# Side-chain replacements in a minibinder against a bacterial pyrophosphokinase

A methionine near the start of a helix marked the binding site, beside an exposed β-strand. The target was 2-amino-4-hydroxy-6-hydroxymethyldihydropteridine pyrophosphokinase, a folate biosynthesis enzyme, from Acidobacteriota. No binder was made or assayed; all structures and binding effects were computed.

Target sequence: MKRVYLSLGSNLGDRLANIQKALDKMPAAGIEVRRVSSFYRTEPVEFREQPWFVNCVTEVATELLPMQLLKALQRIEWDLGRRRTIGKGPRTIDIDILLYENVVVRSSALTVPHAGMADRRFVLIPLRELAANLRHPVTDRTVLEMLNETQDRGQVIRSRPEDVAARPQPTDAHAGIVNTDRGSDLG

Starting binder, 67 residues: MVRYTYRFVVIFQDGSTEPLVVEIVTEEPYTEEVARRILGEALAIAEDFYEVLGLASVELTEVIIRQ

A model of the two together, with the target as the first chain:
Amino acid sequence: MKRVYLSLGSNLGDRLANIQKALDKMPAAGIEVRRVSSFYRTEPVEFREQPWFVNCVTEVATELLPMQLLKALQRIEWDLGRRRTIGKGPRTIDIDILLYENVVVRSSALTVPHAGMADRRFVLIPLRELAANLRHPVTDRTVLEMLNETQDRGQVIRSRPEDVAARPQPTDAHAGIVNTDRGSDLG
Amino acid sequence: MVRYTYRFVVIFQDGSTEPLVVEIVTEEPYTEEVARRILGEALAIAEDFYEVLGLASVELTEVIIRQ
């Protein structure tokens, strides 16, 4: 079994249901869901009029090799609404491979560890919840170090499942960053 | 903590080395048994990328030691 971390996100429709449906499809694809982070509402960076995203990170276990895993995840995304015949149809779910054991793959089809992860608070904050001391195999930085060093300033607000249900919620400016669980997990 | 990065070159039956980089990082000290196991893992990953073209070889090119 290979330990893998995935990022899931949605900013259209019932965002939480889209993520839950993606997680529910993983076992049949040979992807065992081990842990799921809290869900987070995350600020759109360039277009403030867009609904906020819901994001989480999951730790999974699989026997799938990196390209097999990518293809399985792409099929899940496709089944949930990314039909090629829709053109610019709604984006209901994004699933990204963050880390695949201590393996580094660089190719035109797949890059692991994920090229953008070290600069994305919406990845690093949920990932810290699961694996703060996990090291990036290329840079040898921990998740916590990457989070402390990133220049990303996007808001990431921890939410209960009820707070991110199908009815879109306005931005909650009062909930701020104080709910990021900064250093509170004394495991 | 000492980290060992095993870097591989991937060579196809037509002699090309398509832009595929595979590296595997471990804290296990180098032994022939560890290197053989890691080569097997790199081979499986490389084979997974190329369903149509035959894979000629996967060769360990260097082991990078990082403290």
């Amino acid at each position: 079994m290979k330990r893998v971390y995935l990022s899931l996100g949605s900013n259209l429709g019932d965002r939480l249901a889209n993520i839950q449906k993606a997680l529910d499809k993983m076992p049949a694809a040979g992807i065992e869901v081990r842990r799921v982070s809290s869900f987070y509402r995350t600020e759109p960076v360039e277009f403030r009029e867009q609904p906020w995203f819901v994001n989480c990170v999951t730790e999974v276990a699989t026997e799938l090799l990196p390209m097999q895993l990518l293809k399985a995840l792409q099929r899940i995304e496709w089944d949930l609404g990314r039909r090629r015949t829709i053109g610019k149809g709604p984006r209901t779910i994004d699933i990204d491979i963050l880390l695949y054991e201590n393996v580094v793959v660089r190719s035109s089809a797949l890059t692991v560890p994920h090229a953008g992860m070290a600069d994305r608070r919406f990845v690093l904050i949920p990932l810290r919840e699961l694996a703060a001391n996990l090291r990036h195999p290329v840079t040898d930085r921990t998740v916590l170090e990457m989070l402390n060093e990133t220049q990303d300033r996007g808001q990431v607000i921890r939410s209960r499942p009820e707070d991110v249900a199908a009815r879109p919620q306005p931005t909650d400016a009062h909930a701020g960053i104080v709910n990021t669980d900064r250093g509170s997990d004394l495991g | 903590m000492v980290r060992y990065t095993y870097r591989f070159v991937v060579i196809f039956q037509d002699g090309s080395t398509e832009p595929l980089v595979v590296e595997i990082v471990t804290e296990e000290p180098y032994t022939e048994e560890v290197a053989r196991r890691i080569l097997g893992e790199a081979l499986a990953i490389a084979e997974d990328f190329y369903e149509v073209l035959g894979l000629a070889s996967v060769e360990l090119t260097e082991v990078i030691i990082r403290q």

The binder's second strand paired with the target strand through backbone hydrogen bonds, joining binder Val21, Glu23 and Val25 to target Arg106, Val104 and Asn102, respectively. On the binder's helix, Asp48 and Phe49 lay against the target methionine, Met67. Each round altered the best binder so far, termed the reference.

## The paired strand and its surroundings

Round 1 introduced Val21Ser and Ile24Ser into the second strand. Val21 had rested against target Arg106, while Ile24 had grazed target Asn102 and Val103. The model suggested that the pair left affinity far higher than before, and the variant became the reference. Ser21 kept the backbone bond without the packing. Binder Val52 gained contact with target Met67 and Gln68, while Val25 lost its backbone pairing. The binder may have settled differently, but neither serine could be credited alone.

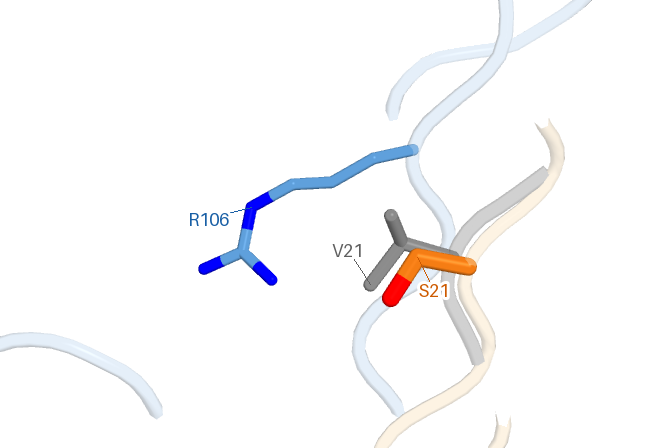
Val21Ser beside target Arg106, with the old side chain gray, the new one orange and target residues blue. The close-ups each come from a single predicted structure, whose polar contacts are dashed; the text counts only contacts that most of the models share.

Round 2 examined Arg3Val in the first strand and Ala44Trp in the helix. Arg3 had hydrogen-bonded to the backbone of target Pro137, and Ala44 had just reached target Leu65. Predicted binding was greatly diminished. Val3 found no lasting partner and Trp44 added no real packing, so the lost arginine bond may have gone uncompensated.

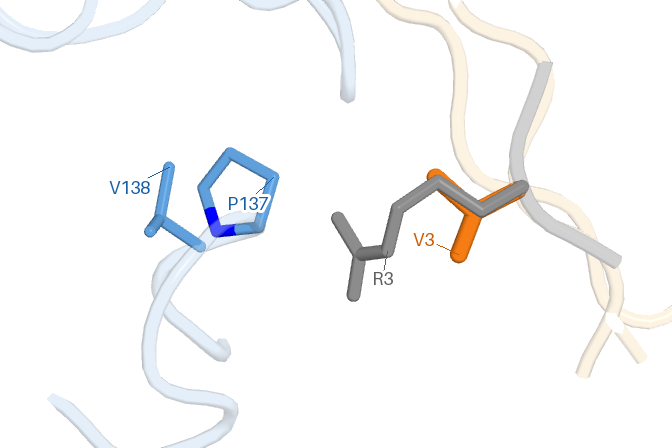
Arg3Val near target Pro137 and Val138.

Round 3 combined Ser21Ile with Pro29Glu in a loop and Tyr50Lys in the helix. Of the old residues, only Ser21 had engaged the target, at Arg106. According to the prediction, the variant bound far worse than the reference. Ile21 retained the backbone bond, but binder Leu53 left target Met67 and Ala109, and Val52 left target Gln68, suggesting a less well seated helix.

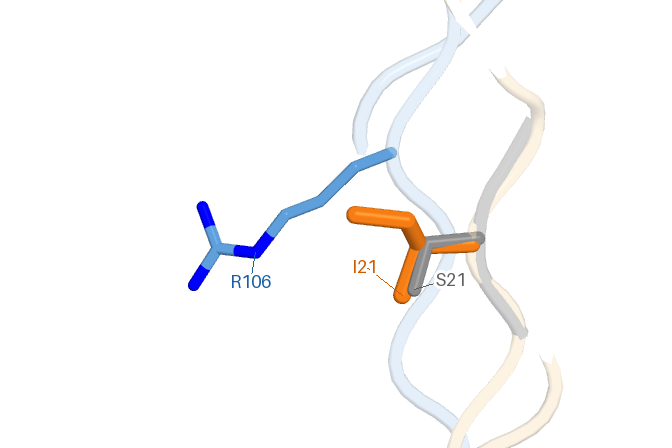
Ser21Ile opposite target Arg106.

## The helix face and the adjoining strand

Round 4 placed Ala44Phe, Asp48Met and Phe49Val on the helix. Ala44 had skimmed target Leu65, and Phe49 had contacted target Met67, Val105 and Ser107. Asp48 had lain against target Leu65 and Met67 while hydrogen-bonding to the backbone of Met67 and Gln68. Here the replacements sharply lowered predicted binding. Phe44 and Met48 both met Leu65, but those hydrogen bonds vanished and Val49 reached only Met67. Aspartate can cap the free backbone NH groups at the start of a helix, a role that methionine probably could not fill.

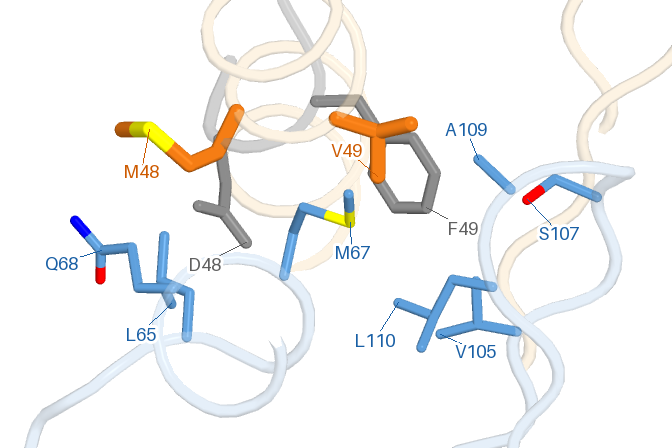
Asp48Met and Phe49Val among target Leu65, Met67, Gln68, Val105 and Ser107.

Round 5 paired Val25Leu with Ala46Gly. The Val25 backbone had bonded to target Asn102, whereas Ala46, in the helix, had no stable target contact. Relative to the reference, the pair greatly weakened the modelled association, and no reliable binding pose emerged. Glycine may have destabilized the helix, although its effect was not isolated.

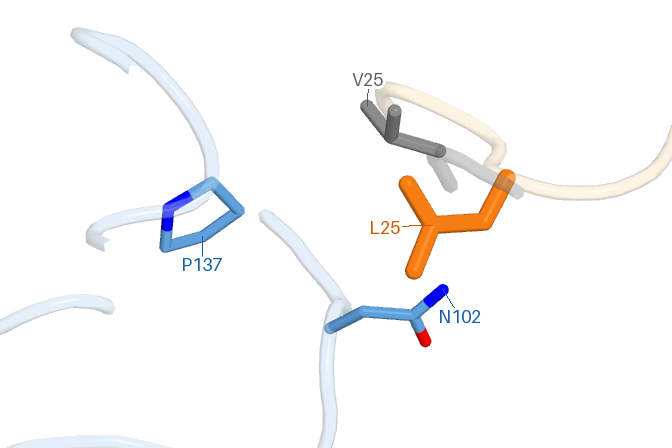
Val25Leu near target Asn102 and Pro137, with the variant superimposed on the reference pose.

Round 6 comprised Pro19Tyr in the second strand and Ile45Val and Asp48Phe in the helix. Pro19 had brushed target Arg106 and Ser107, Ile45 had covered target Pro66, and Asp48 had capped the target helix. In the prediction, the mutant looked like a long step backward. It could not be placed with confidence, perhaps partly because phenylalanine has no counterpart to the capping carboxylate.

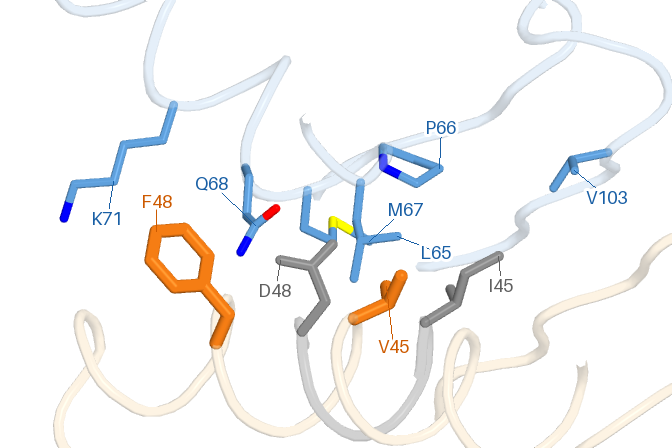
Asp48Phe and Ile45Val with target Leu65, Pro66, Met67 and Gln68.

Round 7 introduced Ser21Gly, opposite target Arg106, and Phe49Met, where the ring had spanned target Met67, Val105 and Ser107. The model suggested much lower affinity than before. Gly21 preserved the backbone bond, but Met49 touched only Met67, and binder Glu18 lost its hydrogen bond to target Ser108. As in round 4, a nonaromatic side chain apparently failed to bridge the target's helix and strand; glycine may also have loosened the binder's strand.

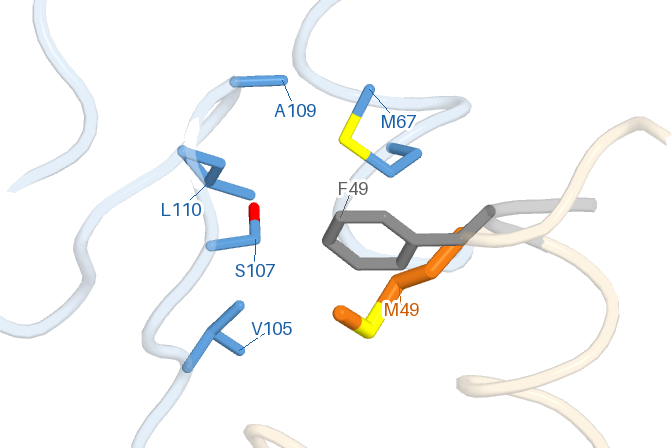
Phe49Met facing target Met67, Val105, Ser107, Ala109 and Leu110.

## Along the second strand

Round 8 examined Leu20Asn, Ser21Trp and Val25His. Leu20 had lightly touched target Val105, Arg106 and Ser107, while Ser21 and Val25 had bonded to target Arg106 and Asn102. Computed binding was severely diminished, leaving no trustworthy pose to interpret. Removing two hydrophobic side chains while adding a bulky tryptophan may have disturbed the strand.

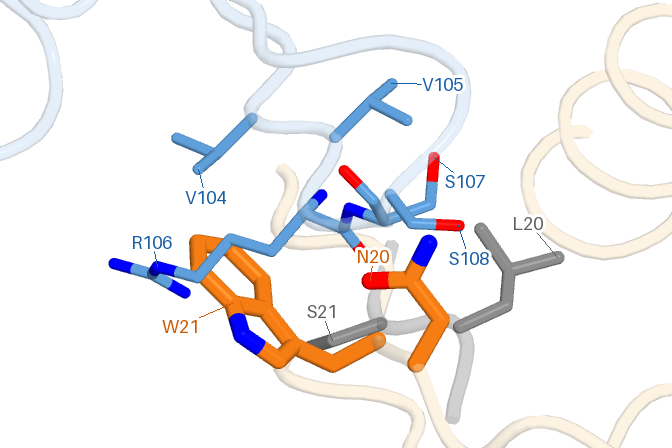
Ser21Trp and Leu20Asn along target Val104 to Ser108, with the variant overlaid on the reference pose.

Round 9 combined Ser24Ile, Val25Leu and Tyr50Lys. Ser24 had grazed target Asn102, Val25 had bonded to it, and Tyr50 had lacked a steady partner. According to the prediction, this variant bound better than the reference, which it replaced. Leu25 paired backbone to backbone with Asn102 and leaned on target Pro137, whereas Ile24 made only marginal contact and Lys50 none that persisted. Leucine's longer reach plausibly helped, although the three replacements were not separated. Evidently neither Leu25 nor Lys50 was harmful in every setting.

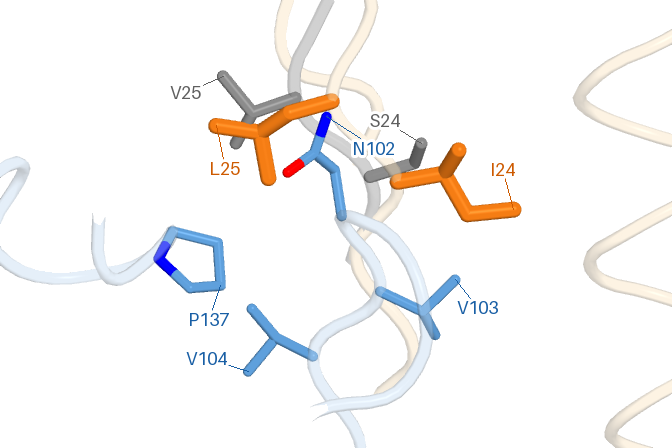
Val25Leu and Ser24Ile beside target Asn102, Val103, Val104 and Pro137.

Round 10 made Tyr6Phe and Val10Met, at first-strand positions without stable target contacts, together with Ser21Val opposite target Arg106. Here the replacements kept predicted binding about steady, and the reference was retained. Met10 scarcely reached target Ser107, and Val21 kept the backbone bond. Serine therefore seemed dispensable in this background.

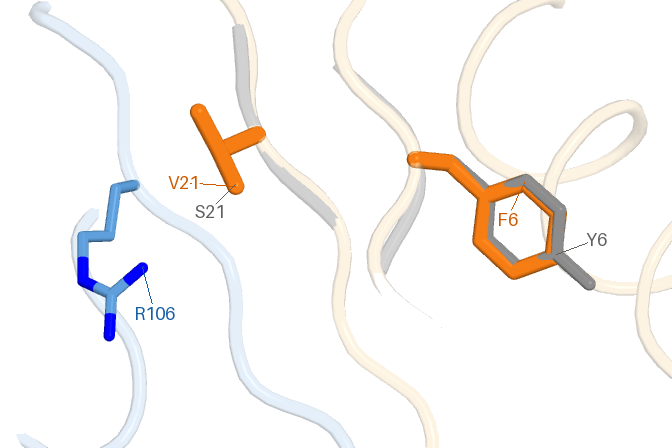
Ser21Val and Tyr6Phe, shown with target Arg106.

Round 11 joined Leu20Ile to Ala44Leu. Both old residues had made glancing contacts, Leu20 with target Val105 to Ser107 and Ala44 with target Leu65. Relative to the reference, the pair did not appreciably alter the computed association and was not kept. Ile20 settled against Ser107 and Leu44 against Leu65, but binder Phe49 lost contact with target Leu110, possibly offsetting those additions.

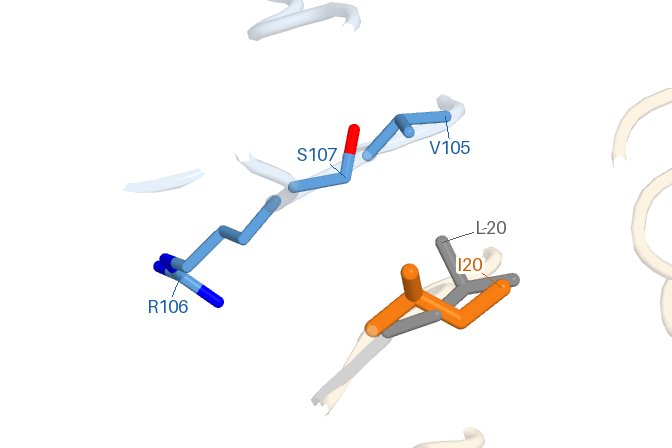
Leu20Ile alongside target Val105, Arg106 and Ser107.

## Polar and charged positions across the site

Round 12 comprised Leu20Asp, Ile24Ser and Val52Ile. Leu20 and Ile24 had only skirted the target, while Val52, in the helix, had contacted target Met67, Gln68 and Lys71. The modelled mutant looked like a step backward. Ile52 kept the same partners, Asp20 hydrogen-bonded to target Ser107, and binder Glu41 formed a salt bridge with target Lys2. These contacts did not explain the decline; a more polar strand may have supported the fold less well.

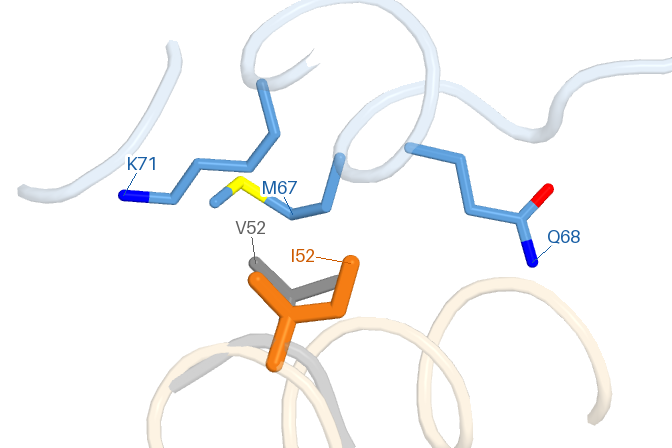
Val52Ile against target Met67, Gln68 and Lys71.

Round 13 introduced Glu23Asp and Leu25Ile. Glu23 had paired with and rested on target Val104, and Leu25 had engaged target Asn102 and Pro137. The model suggested that affinity stayed roughly where it was, so the reference stood. Both backbone bonds survived, Asp23 gained a salt bridge to target Arg106, and Ile25 lay against Asn102 instead of Pro137. Conservative replacements seemed tolerable while the strands remained paired.

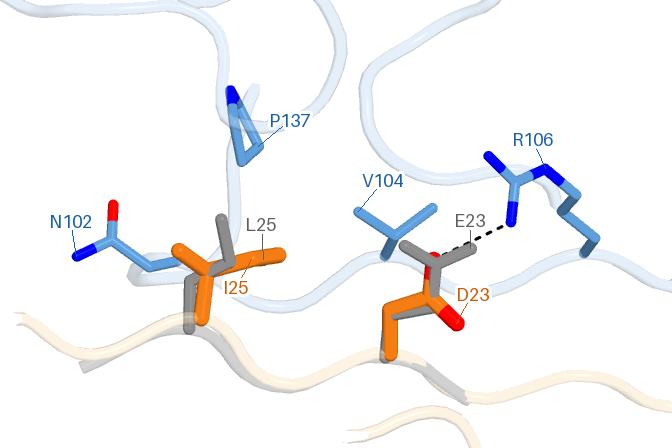
Glu23Asp and Leu25Ile with target Asn102, Val104, Arg106 and Pro137.

Round 14 examined Leu20Glu, Leu25Gln and Asp48Ile. Leu20 had bordered the target strand, Leu25 had met target Asn102 and Pro137, and Asp48 had bonded to target Met67 and Gln68. Predicted binding was greatly diminished, and no dependable pose was obtained. Loss of the helix cap and of two hydrophobic strand residues were both plausible causes.

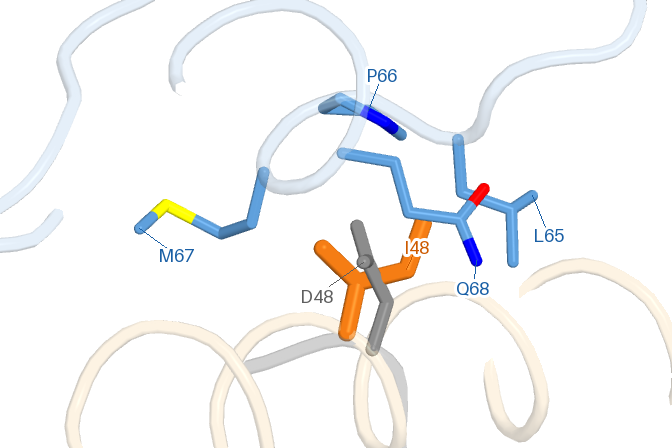
Asp48Ile by target Leu65, Pro66, Met67 and Gln68, with the variant laid onto the reference pose.

Round 15 paired Ser21Ile, opposite target Arg106, with Glu41Lys, where the helix had barely reached target Lys2. According to the prediction, the variant bound far worse than the reference. Ile21 kept its backbone bond and Lys41 had no steady partner, while binder Glu18 and Val52 parted from target Ser108 and Gln68, respectively. Repulsion between the lysines or a shift caused by isoleucine could have contributed.

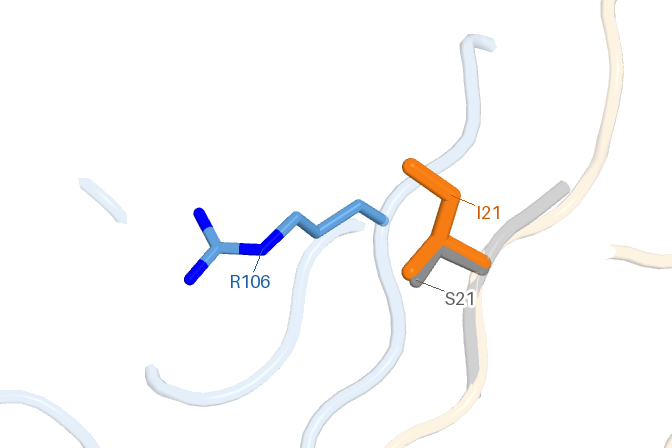
Ser21Ile next to target Arg106.

Round 16 combined Ser21Ile and Glu23Gln, at positions paired with target Arg106 and Val104. Relative to the reference, they markedly weakened the predicted association. Both backbone bonds remained, but binder Val52 and Leu53 lost the same contacts as in round 3. The recurrence cast suspicion on Ile21, although removing a negative charge near Arg106 may also have mattered.

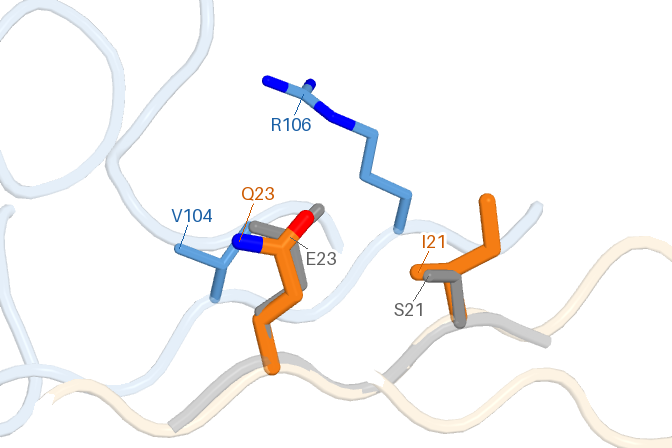
Glu23Gln and Ser21Ile across from target Val104 and Arg106.

## The whole interface

The round 9 variant ranked best overall and was predicted to bind far better than the starting design, with a confidently modelled interface. It carried Val21Ser, Val25Leu and Tyr50Lys, position 24 having returned to isoleucine.

Final binder: MVRYTYRFVVIFQDGSTEPLSVEILTEEPYTEEVARRILGEALAIAEDFKEVLGLASVELTEVIIRQ

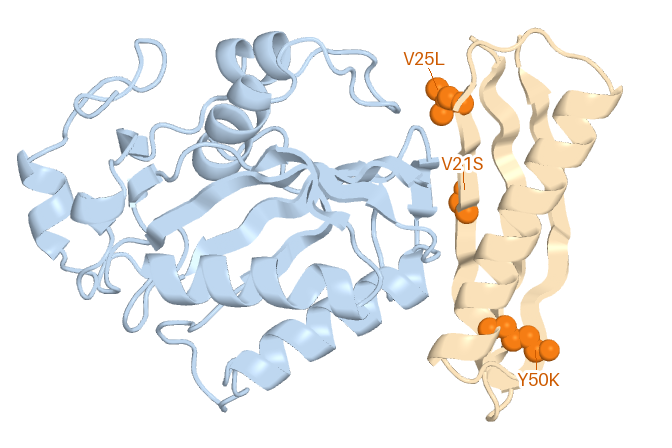
The final complex, with the target pale blue, the binder pale orange and side chains that differ from the start as orange spheres.

The predictions favored a binder strand paired through positions 21, 23 and 25 with target Arg106, Val104 and Asn102, supported by a hydrogen bond from binder Glu18 to target Ser108. The best-ranked variants had serine or valine at 21, an acidic residue at 23, and leucine or isoleucine at 20 and 25. On the binder helix, they kept Asp48 to cap the target helix, aromatic Phe49 to span target Met67 and Val105, and aliphatic Ile45, Val52 and Leu53 around target Pro66 and Met67.

The predictions disfavored variants with a hydrophobic residue at binder position 48, a nonaromatic one at 49, or isoleucine, glycine or tryptophan at 21. Polar residues at 20 and glycine in the helix also accompanied losses, and extra bulk at 44 brought no evident benefit. Because every round changed several residues, these preferences remained inferences from combinations.